The target is a protein containing a SnoaL-like domain, from the mushroom *Favolaschia claudopus*; the sequence shown may be one domain of it. The binder is a nanobody, a single antibody domain that recognises its partner mainly through three loops, CDR1, CDR2 and CDR3. The site combines a mostly apolar helical surface, a neighbouring strand edge with aromatic side chains, and a loop rich in proline and acidic residues. Every complex described here is a computed model, and every judgement of binding is read from such models, not from an experiment.

Target sequence: MTIKATLESKQLQNAHAFLALMSVPDFDGVAELLAPNFMLEFFPESLSPPGGKHALNGKETVKFFKRATDDVFEYIVYLPPLYTFQGPDAVVIHVKSEGMTKSQRKYENEYMYTFQFSGEKIVKLGQFVDSKYYAEFFGAGGVAAAGACDSDA

Starting nanobody, the first template: DVQLVESGGGLVQAGGSLGLSCAASGTIGTFNRMGWYRQAPGKQREMVATSTSSGSTNYADSAKGRFTISRDNAKNTVYLQMNSLKPEDTAVYYCNYLVASIETLAQRYWGQGTQVTVSS

Backbone model:
Amino acid sequence: MTIKATLESKQLQNAHAFLALMSVPDFDGVAELLAPNFMLEFFPESLSPPGGKHALNGKETVKFFKRATDDVFEYIVYLPPLYTFQGPDAVVIHVKSEGMTKSQRKYENEYMYTFQFSGEKIVKLGQFVDSKYYAEFFGAGGVAAAGACDSDA
Amino acid sequence: DVQLVESGGGLVQAGGSLGLSCAASGTIGTFNRMGWYRQAPGKQREMVATSTSSGSTNYADSAKGRFTISRDNAKNTVYLQMNSLKPEDTAVYYCNYLVASIETLAQRYWGQGTQVTVSS
Repeated sequence: MTIKATLESKQLQNAHAFLALMSVPDFDGVAELLAPNFMLEFFPESLSPPGGKHALNGKETVKFFKRATDDVFEYIVYLPPLYTFQGPDAVVIHVKSEGMTKSQRKYENEYMYTFQFSGEKIVKLGQFVDSKYYAEFFGAGGVAAAGACDSDA
Repeated sequence: DVQLVESGGGLVQAGGSLGLSCAASGTIGTFNRMGWYRQAPGKQREMVATSTSSGSTNYADSAKGRFTISRDNAKNTVYLQMNSLKPEDTAVYYCNYLVASIETLAQRYWGQGTQVTVSS
């Protein structure tokens, strides 16, 4: 096994680990997968309010997801991927989620996650959601705005 | 697949205490969450307490200060100690196990439930 083949295997494992750890959740474990200069971007951009924050660094990302679990979701878990694609220093995962809000609304969304790597660490992550479902479920501002203000779900 | 066996339910007077346990067997994952949910007649199932493989715990507001979740990882068993019980704690208590793996991501399993009845 070459050094490159070993790295690509680890990158794929770490992309899957991100989603698995998010489902537990284990936010300390998630943080350990991220490069120091990590950035998360939310998509589609049309869901972001004008002047709203749609990109988060590693600390902001962990805080955002922790608040989502603390304030909005009783649980949210990622189901077995529909498709997984791997290229040089990149993994794309098409996946669905299942969850329940603290207000007892069933949440079932669909995602394209784009992972970019620096070595074994995730350096960039794009979260593309089903925008119609997301907007209908949360309304304007959505859960993606939770890092800025309130959780009204 | 995972099988869950709850035990420890029963009838108790208000103000009393009761301990529940849930043993998981089968395909046990490294990344997991175990916990207790309950469902009273005519109500939706609600979370009571959860404990993750990373050591985090979470409690419903109705359980904080009265209930304690703990786990024995060697036995794959989760416990719920319930103190200062009230008639409104009467419900069927369900064990829940979530396993997250890099191969299949999350899968959730439920126990058959154990009845807890708190008389006034």

Residues are numbered sequentially along each chain as shown, not by an antibody scheme. On the target, the helical part of the site includes Gln13, His16, Ala17, Ala20, Leu21 and Val24. The strands contribute Tyr75, Val77 and Tyr78, and the loops Pro25, Asp26, Leu79 and Pro80. In the starting model, CDR3 of the binder covers much of the apolar ground: Ile102 lies against His16 and Ala17, Leu105 reaches Ala20 and Leu79, and Arg108 meets Tyr75. From CDR1, Phe31 rests on Leu21 and Val24, while Arg33 hydrogen-bonds to the backbone of Ser23 and Val24. CDR2 sits nearer the acidic loop, with Ser54 against Asp26.

The first variant has threonine in place of Asn32, in CDR1 of the binder. Asn32 lies between two contact residues, Phe31 and Arg33, but itself only grazes Val24 of the target. The substitution is predicted to be deleterious, and the template is unchanged. The variant's model is too uncertain to show where Thr32 goes. Since Asn32 contributes so little direct contact, the contacts do not explain the loss.

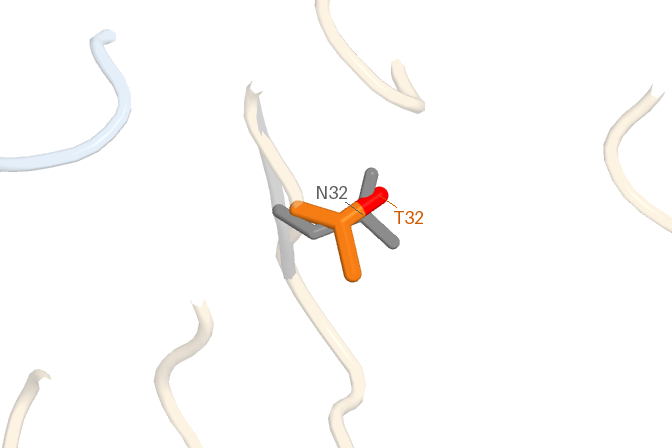
Threonine (orange) in place of Asn32 (gray), laid onto the template's pose; no target residue, which would be blue, is close enough to be drawn. These views use one predicted model apiece and draw its polar contacts as dashes; some don't hold up in repeat predictions, and the text doesn't count them.

Next comes lysine in place of Ser101, in the binder's CDR3. The serine is small and polar, and it touches the target only lightly, at Ala20. This variant, too, is predicted to be deleterious, so Ser101 stays. No reliable placement emerges for Lys101. A long, charged side chain is probably a poor match for the small, apolar Ala20.

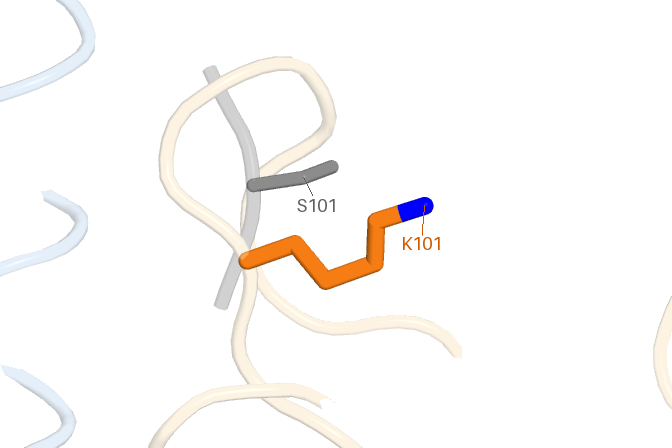
Lysine in place of Ser101, with no target residue close enough to be drawn.

Another CDR3 substitution puts isoleucine in place of Leu98. In the template, Leu98 rests against Val77 on the target strand, one apolar side chain against another. The variant is predicted to be beneficial, and Ile98 is carried into the template. Ile98 keeps the contact with Val77, while nearby Arg33 of the binder loses its hydrogen bond to the backbone of Ser23. Leucine and isoleucine have the same size and polarity, so the contacts leave the gain unexplained.

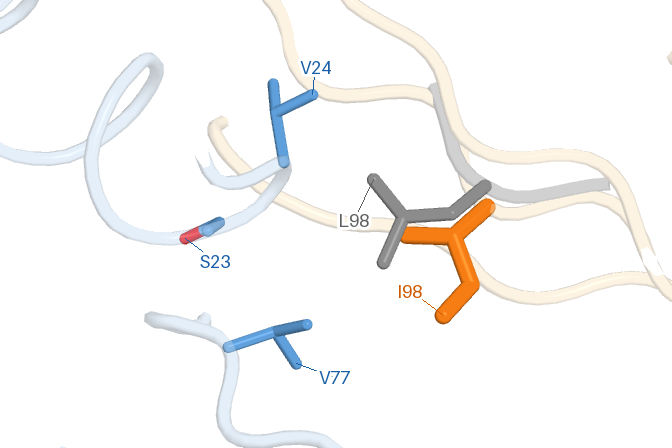
Isoleucine in place of Leu98, with target residues Ser23, Val24 and Val77.

With Ile98 in place, the next variant has phenylalanine in place of Arg33 in CDR1. Arg33 now hydrogen-bonds to the backbone of Val24 on the target and lies against the ring of Tyr75. The substitution is predicted to be strongly deleterious, and Arg33 is retained. The model gives no trustworthy position for Phe33. The likely reason is polarity: phenylalanine could still offer an apolar surface to Tyr75, but its side chain cannot replace arginine's hydrogen bond.

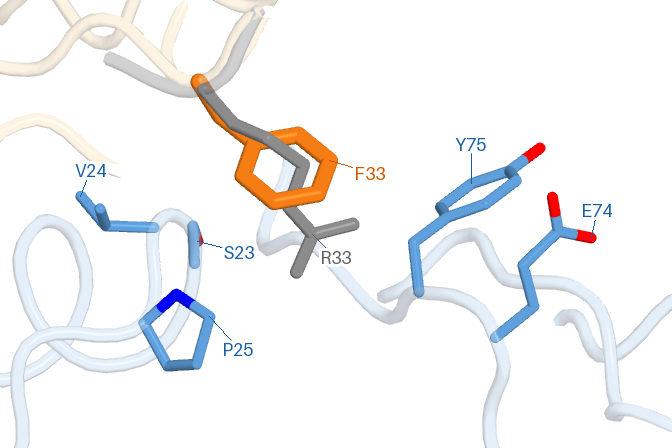
Phenylalanine in place of Arg33, laid onto the template's pose, with target residues Ser23, Val24, Pro25, Glu74 and Tyr75.

Serine in place of Ala106 is a small change in CDR3. Ala106 sits against Val77 of the target, and its backbone pairs with that of Tyr78 through a hydrogen bond. The variant is predicted to be deleterious, and the alanine remains. Contacts for Ser106 cannot be read with confidence. Serine is only slightly larger than alanine but distinctly more polar, which may suit the apolar Val77 less well.

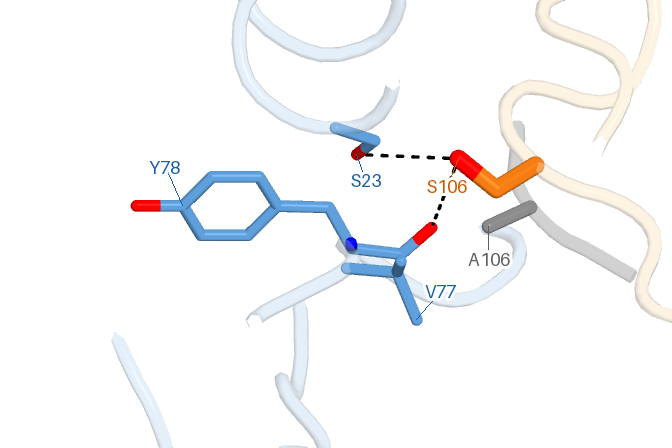
Serine in place of Ala106, with target residues Ser23, Val77 and Tyr78.

The next substitution, valine in place of Met34, lies at the end of CDR1, beside Arg33. Met34 makes no lasting contact with the target. The variant is predicted to be strongly beneficial, and Val34 joins Ile98 in the template. Val34 does not touch the target either, but Arg33 now also lies against Val24. The effect is therefore probably indirect, though the contacts do not show how the smaller side chain brings it about.

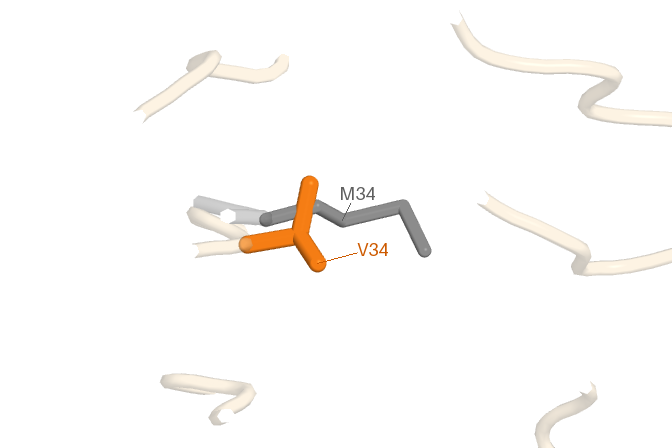
Valine in place of Met34, with no target residue close enough to be drawn.

In CDR2, threonine in place of Ser54 adds one methyl group and keeps the hydroxyl. Ser54 lies against Asp26 in the acidic loop of the target. This variant is predicted to be strongly deleterious, and Ser54 is kept. No dependable pose is available for Thr54. Because the hydroxyl is still present, the added bulk is the more likely source of the trouble.

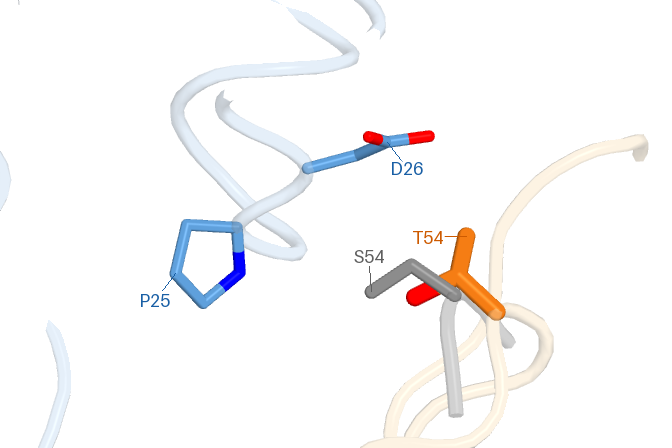
Threonine in place of Ser54, laid onto the template's pose, with target residues Pro25 and Asp26.

Further along CDR2, another variant has proline in place of Asn58, a residue with no lasting contact to the target. The prediction is again strongly deleterious, and the template keeps Asn58. The model does not place Pro58 reliably. There is no direct contact whose loss could account for the result; proline is rigid, so a disturbed loop is one possibility.

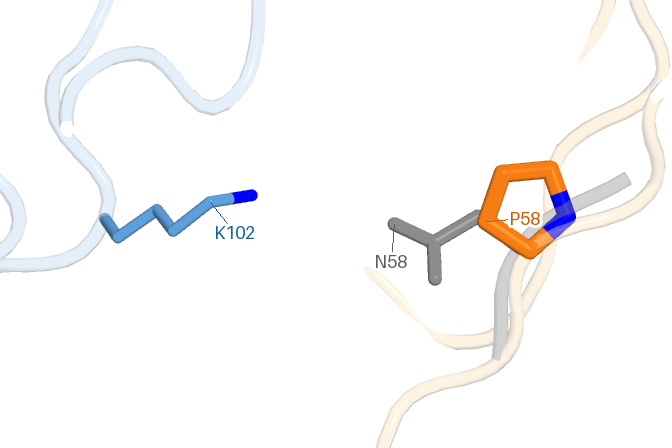
Proline in place of Asn58, laid onto the template's pose, with target residue Lys102.

Position 106 returns with a much larger side chain, phenylalanine in place of Ala106. As before, the alanine rests on Val77 of the target and shares a backbone hydrogen bond with Tyr78. The substitution is predicted to be strongly deleterious, and Ala106 stays. Contacts for Phe106 remain unresolved. Phenylalanine is apolar, as alanine is, so here size is the likelier problem, whereas for serine it was polarity.

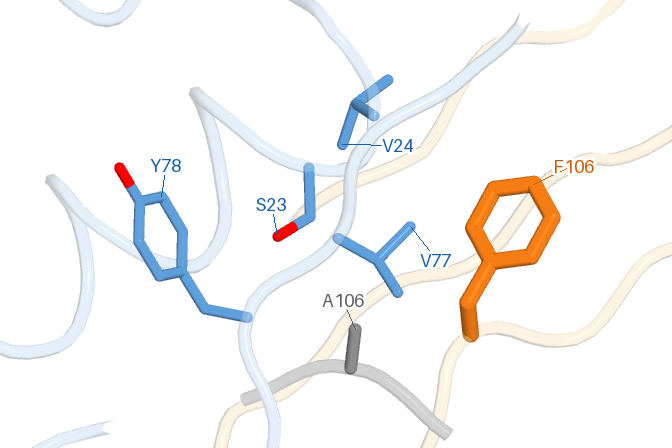
Phenylalanine in place of Ala106, with target residues Ser23, Val24, Val77 and Tyr78.

Glycine in place of Ser101 tests the opposite extreme from lysine, removing the side chain altogether. Ser101 still only brushes Ala20 of the target. The variant is predicted to be deleterious, and the serine is retained. Gly101 keeps the light touch on Ala20, but the whole pose shifts. Phe31 gains Ala17 and Ala20, and Thr52 gains a hydrogen bond to Asp26. In exchange, Arg33 loses a hydrogen bond to the backbone of Glu74, Thr52 leaves Val24, and Ser54 leaves Asp26. With gains and losses together, the contacts do not settle why the variant fares worse.

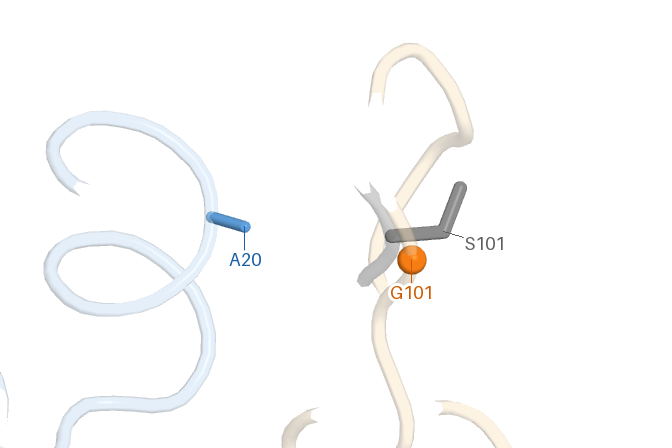
Glycine in place of Ser101, with target residue Ala20.

At the far end of CDR3, the next variant has tyrosine in place of Arg108. The arginine hydrogen-bonds to Tyr75 of the target, lies against Tyr75 and Val77, and forms a salt bridge with Glu98. The substitution is predicted to be deleterious, so Arg108 remains. Tyr108 hydrogen-bonds to Glu98 and rests against it, but no longer meets Tyr75 or Val77. Tyrosine is uncharged and cannot restore the salt bridge, which probably contributes to the loss.

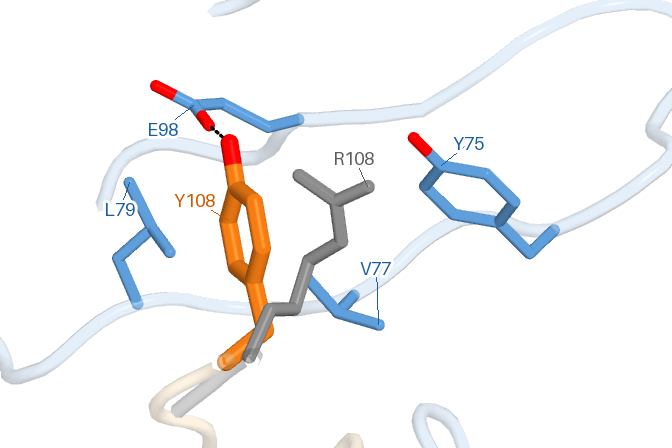
Tyrosine in place of Arg108, with target residues Tyr75, Val77, Leu79 and Glu98.

Serine in place of Ile102 changes the middle of CDR3. Ile102 covers Gln13, His16 and Ala17 on the target helix, and its backbone hydrogen-bonds to His16. The variant is predicted to be strongly deleterious, and the isoleucine is kept. Ser102 preserves the backbone hydrogen bond and still meets His16 and Ala17, but loses Gln13. A likely reason is that the small, polar serine offers much less apolar surface to the helix.

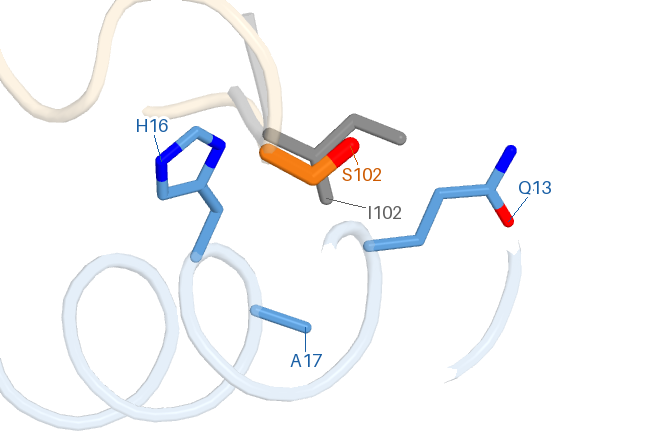
Serine in place of Ile102, with target residues Gln13, His16 and Ala17.

Proline in place of Leu105 affects a CDR3 residue with wide reach. Leu105 contacts His16, Leu19, Ala20, Tyr78, Leu79 and Pro81 of the target. The substitution is predicted to be beneficial, and Pro105 enters the template alongside Ile98 and Val34. Pro105 itself rests only against Pro80, and the pose shifts. Phe31 reaches Ala17 and Ala20, and Thr52 hydrogen-bonds to Asp26. Arg33 gives up its bond to the Glu74 backbone, while Thr52 and Ser54 leave Val24 and Asp26 respectively. The same rearrangement accompanied glycine at position 101, which fared worse, so it cannot by itself explain the gain.

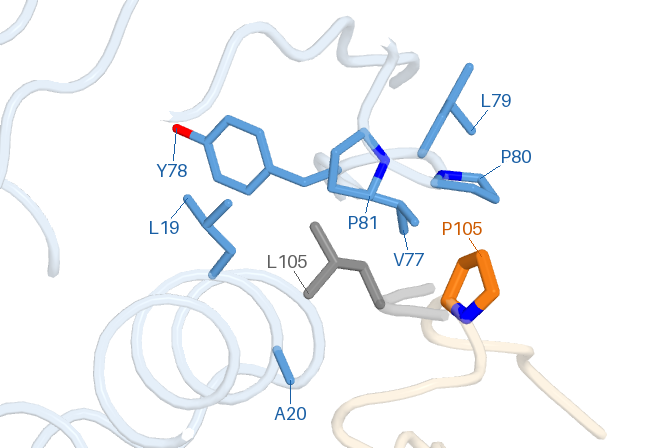
Proline in place of Leu105, with target residues Leu19, Ala20, Val77, Tyr78, Leu79, Pro80 and Pro81.

In this new pose Ile98 rests against Val24 of the target rather than Val77. The next variant has valine in place of Ile98, trimming the side chain slightly. It is predicted to be neutral, and the template keeps isoleucine. Val98 retains the contact with Val24. Both side chains are apolar and close in size, which probably makes them interchangeable here.

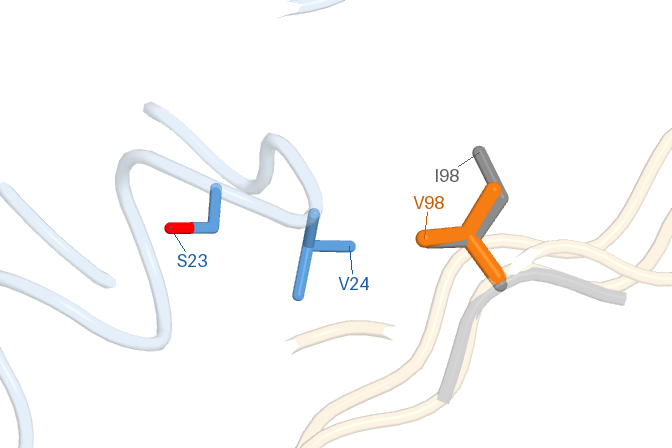
Valine in place of Ile98, with target residues Ser23 and Val24.

CDR2 is altered again by isoleucine in place of Thr52. The threonine hydrogen-bonds to Asp26 of the target and lies against it. The variant is predicted to be strongly deleterious, and Thr52 stays. Ile52 turns to Val24 and Pro25, and the pose shifts. Ser54 loses both its backbone and side-chain hydrogen bonds to Asp26, and Ser56 loses one to Asp28. Isoleucine's side chain cannot hydrogen-bond, so it is probably a poor partner for the acidic loop.

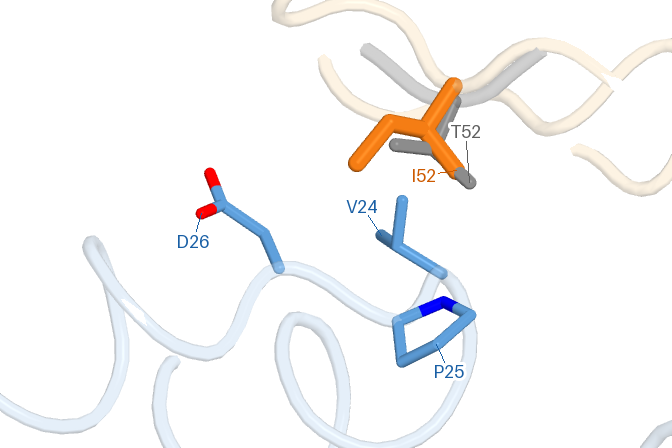
Isoleucine in place of Thr52, with the old binder laid onto the new pose and target residues Val24, Pro25 and Asp26.

Leucine in place of Ile98 restores the starting residue, but in a template that now also carries Val34 and Pro105. Ile98 rests against Val24 of the target. The variant is predicted to be strongly deleterious, and Ile98 is retained. Leu98 meets Val77 instead, and the pose shifts. Arg33 gains hydrogen bonds to the backbone of Ser23 and Val24, and Thr52 rests against Val24. Meanwhile Thr52 loses all contact with Asp26, and Ser53 loses its hydrogen bond there. Losing these polar contacts with the acidic loop is a plausible reason for the decline.

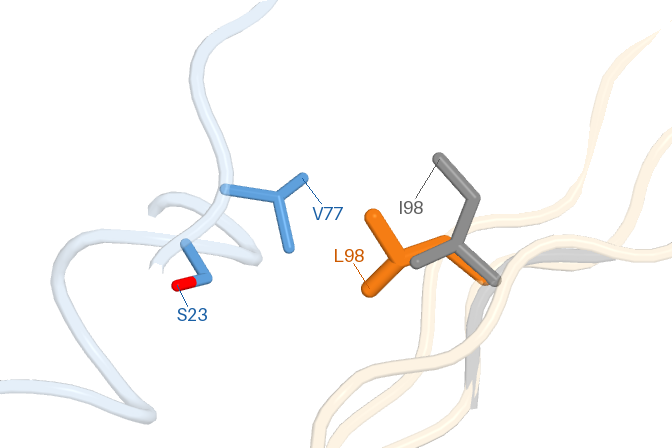
Leucine in place of Ile98, with the old binder laid onto the new pose and target residues Ser23 and Val77.

The best design of the series is therefore the template carrying isoleucine at position 98, valine at 34 and proline at 105. It is predicted to be a large improvement on the starting nanobody, with a confidently modelled interface.

Best design: DVQLVESGGGLVQAGGSLGLSCAASGTIGTFNRVGWYRQAPGKQREMVATSTSSGSTNYADSAKGRFTISRDNAKNTVYLQMNSLKPEDTAVYYCNYIVASIETPAQRYWGQGTQVTVSS

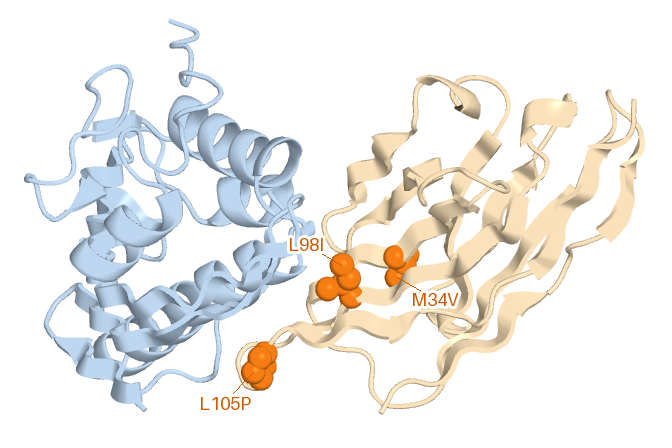
The whole complex, with the target pale blue, the binder pale orange, and the side chains that differ from the start shown as orange spheres.

For this target, the predictions favor a binder that pairs an apolar CDR3 with a small, polar CDR2. In CDR3, position 102 needs a sizeable apolar side chain against Gln13, His16 and Ala17; serine there is costly. Position 98 favors isoleucine or valine, which rest against Val24 in the best design's pose, over leucine. Position 106 favors alanine beside Ser23 and Val77, while a more polar or much bulkier residue fares worse. Proline at 105, against Pro80, is preferred to leucine, though the contacts do not fully say why.

In CDR2, Thr52, Ser53, Ser54 and Ser56 together engage Asp26 and Asp28. The predictions favor keeping hydrogen-bonding side chains here, avoiding isoleucine at 52 and even the small enlargement to threonine at 54. In CDR1, Phe31 covers Ala17, Ala20 and Leu21. Arginine is favored over phenylalanine at 33, as it is over tyrosine at 108, where it meets Tyr75.

Positions with little or no direct contact also matter. Valine at 34 is favored over methionine, Ser101 over both lysine and glycine, Asn32 over threonine, and Asn58 over proline. Their reasons are less certain, and a light touch on the target is no sign that a residue can be changed freely.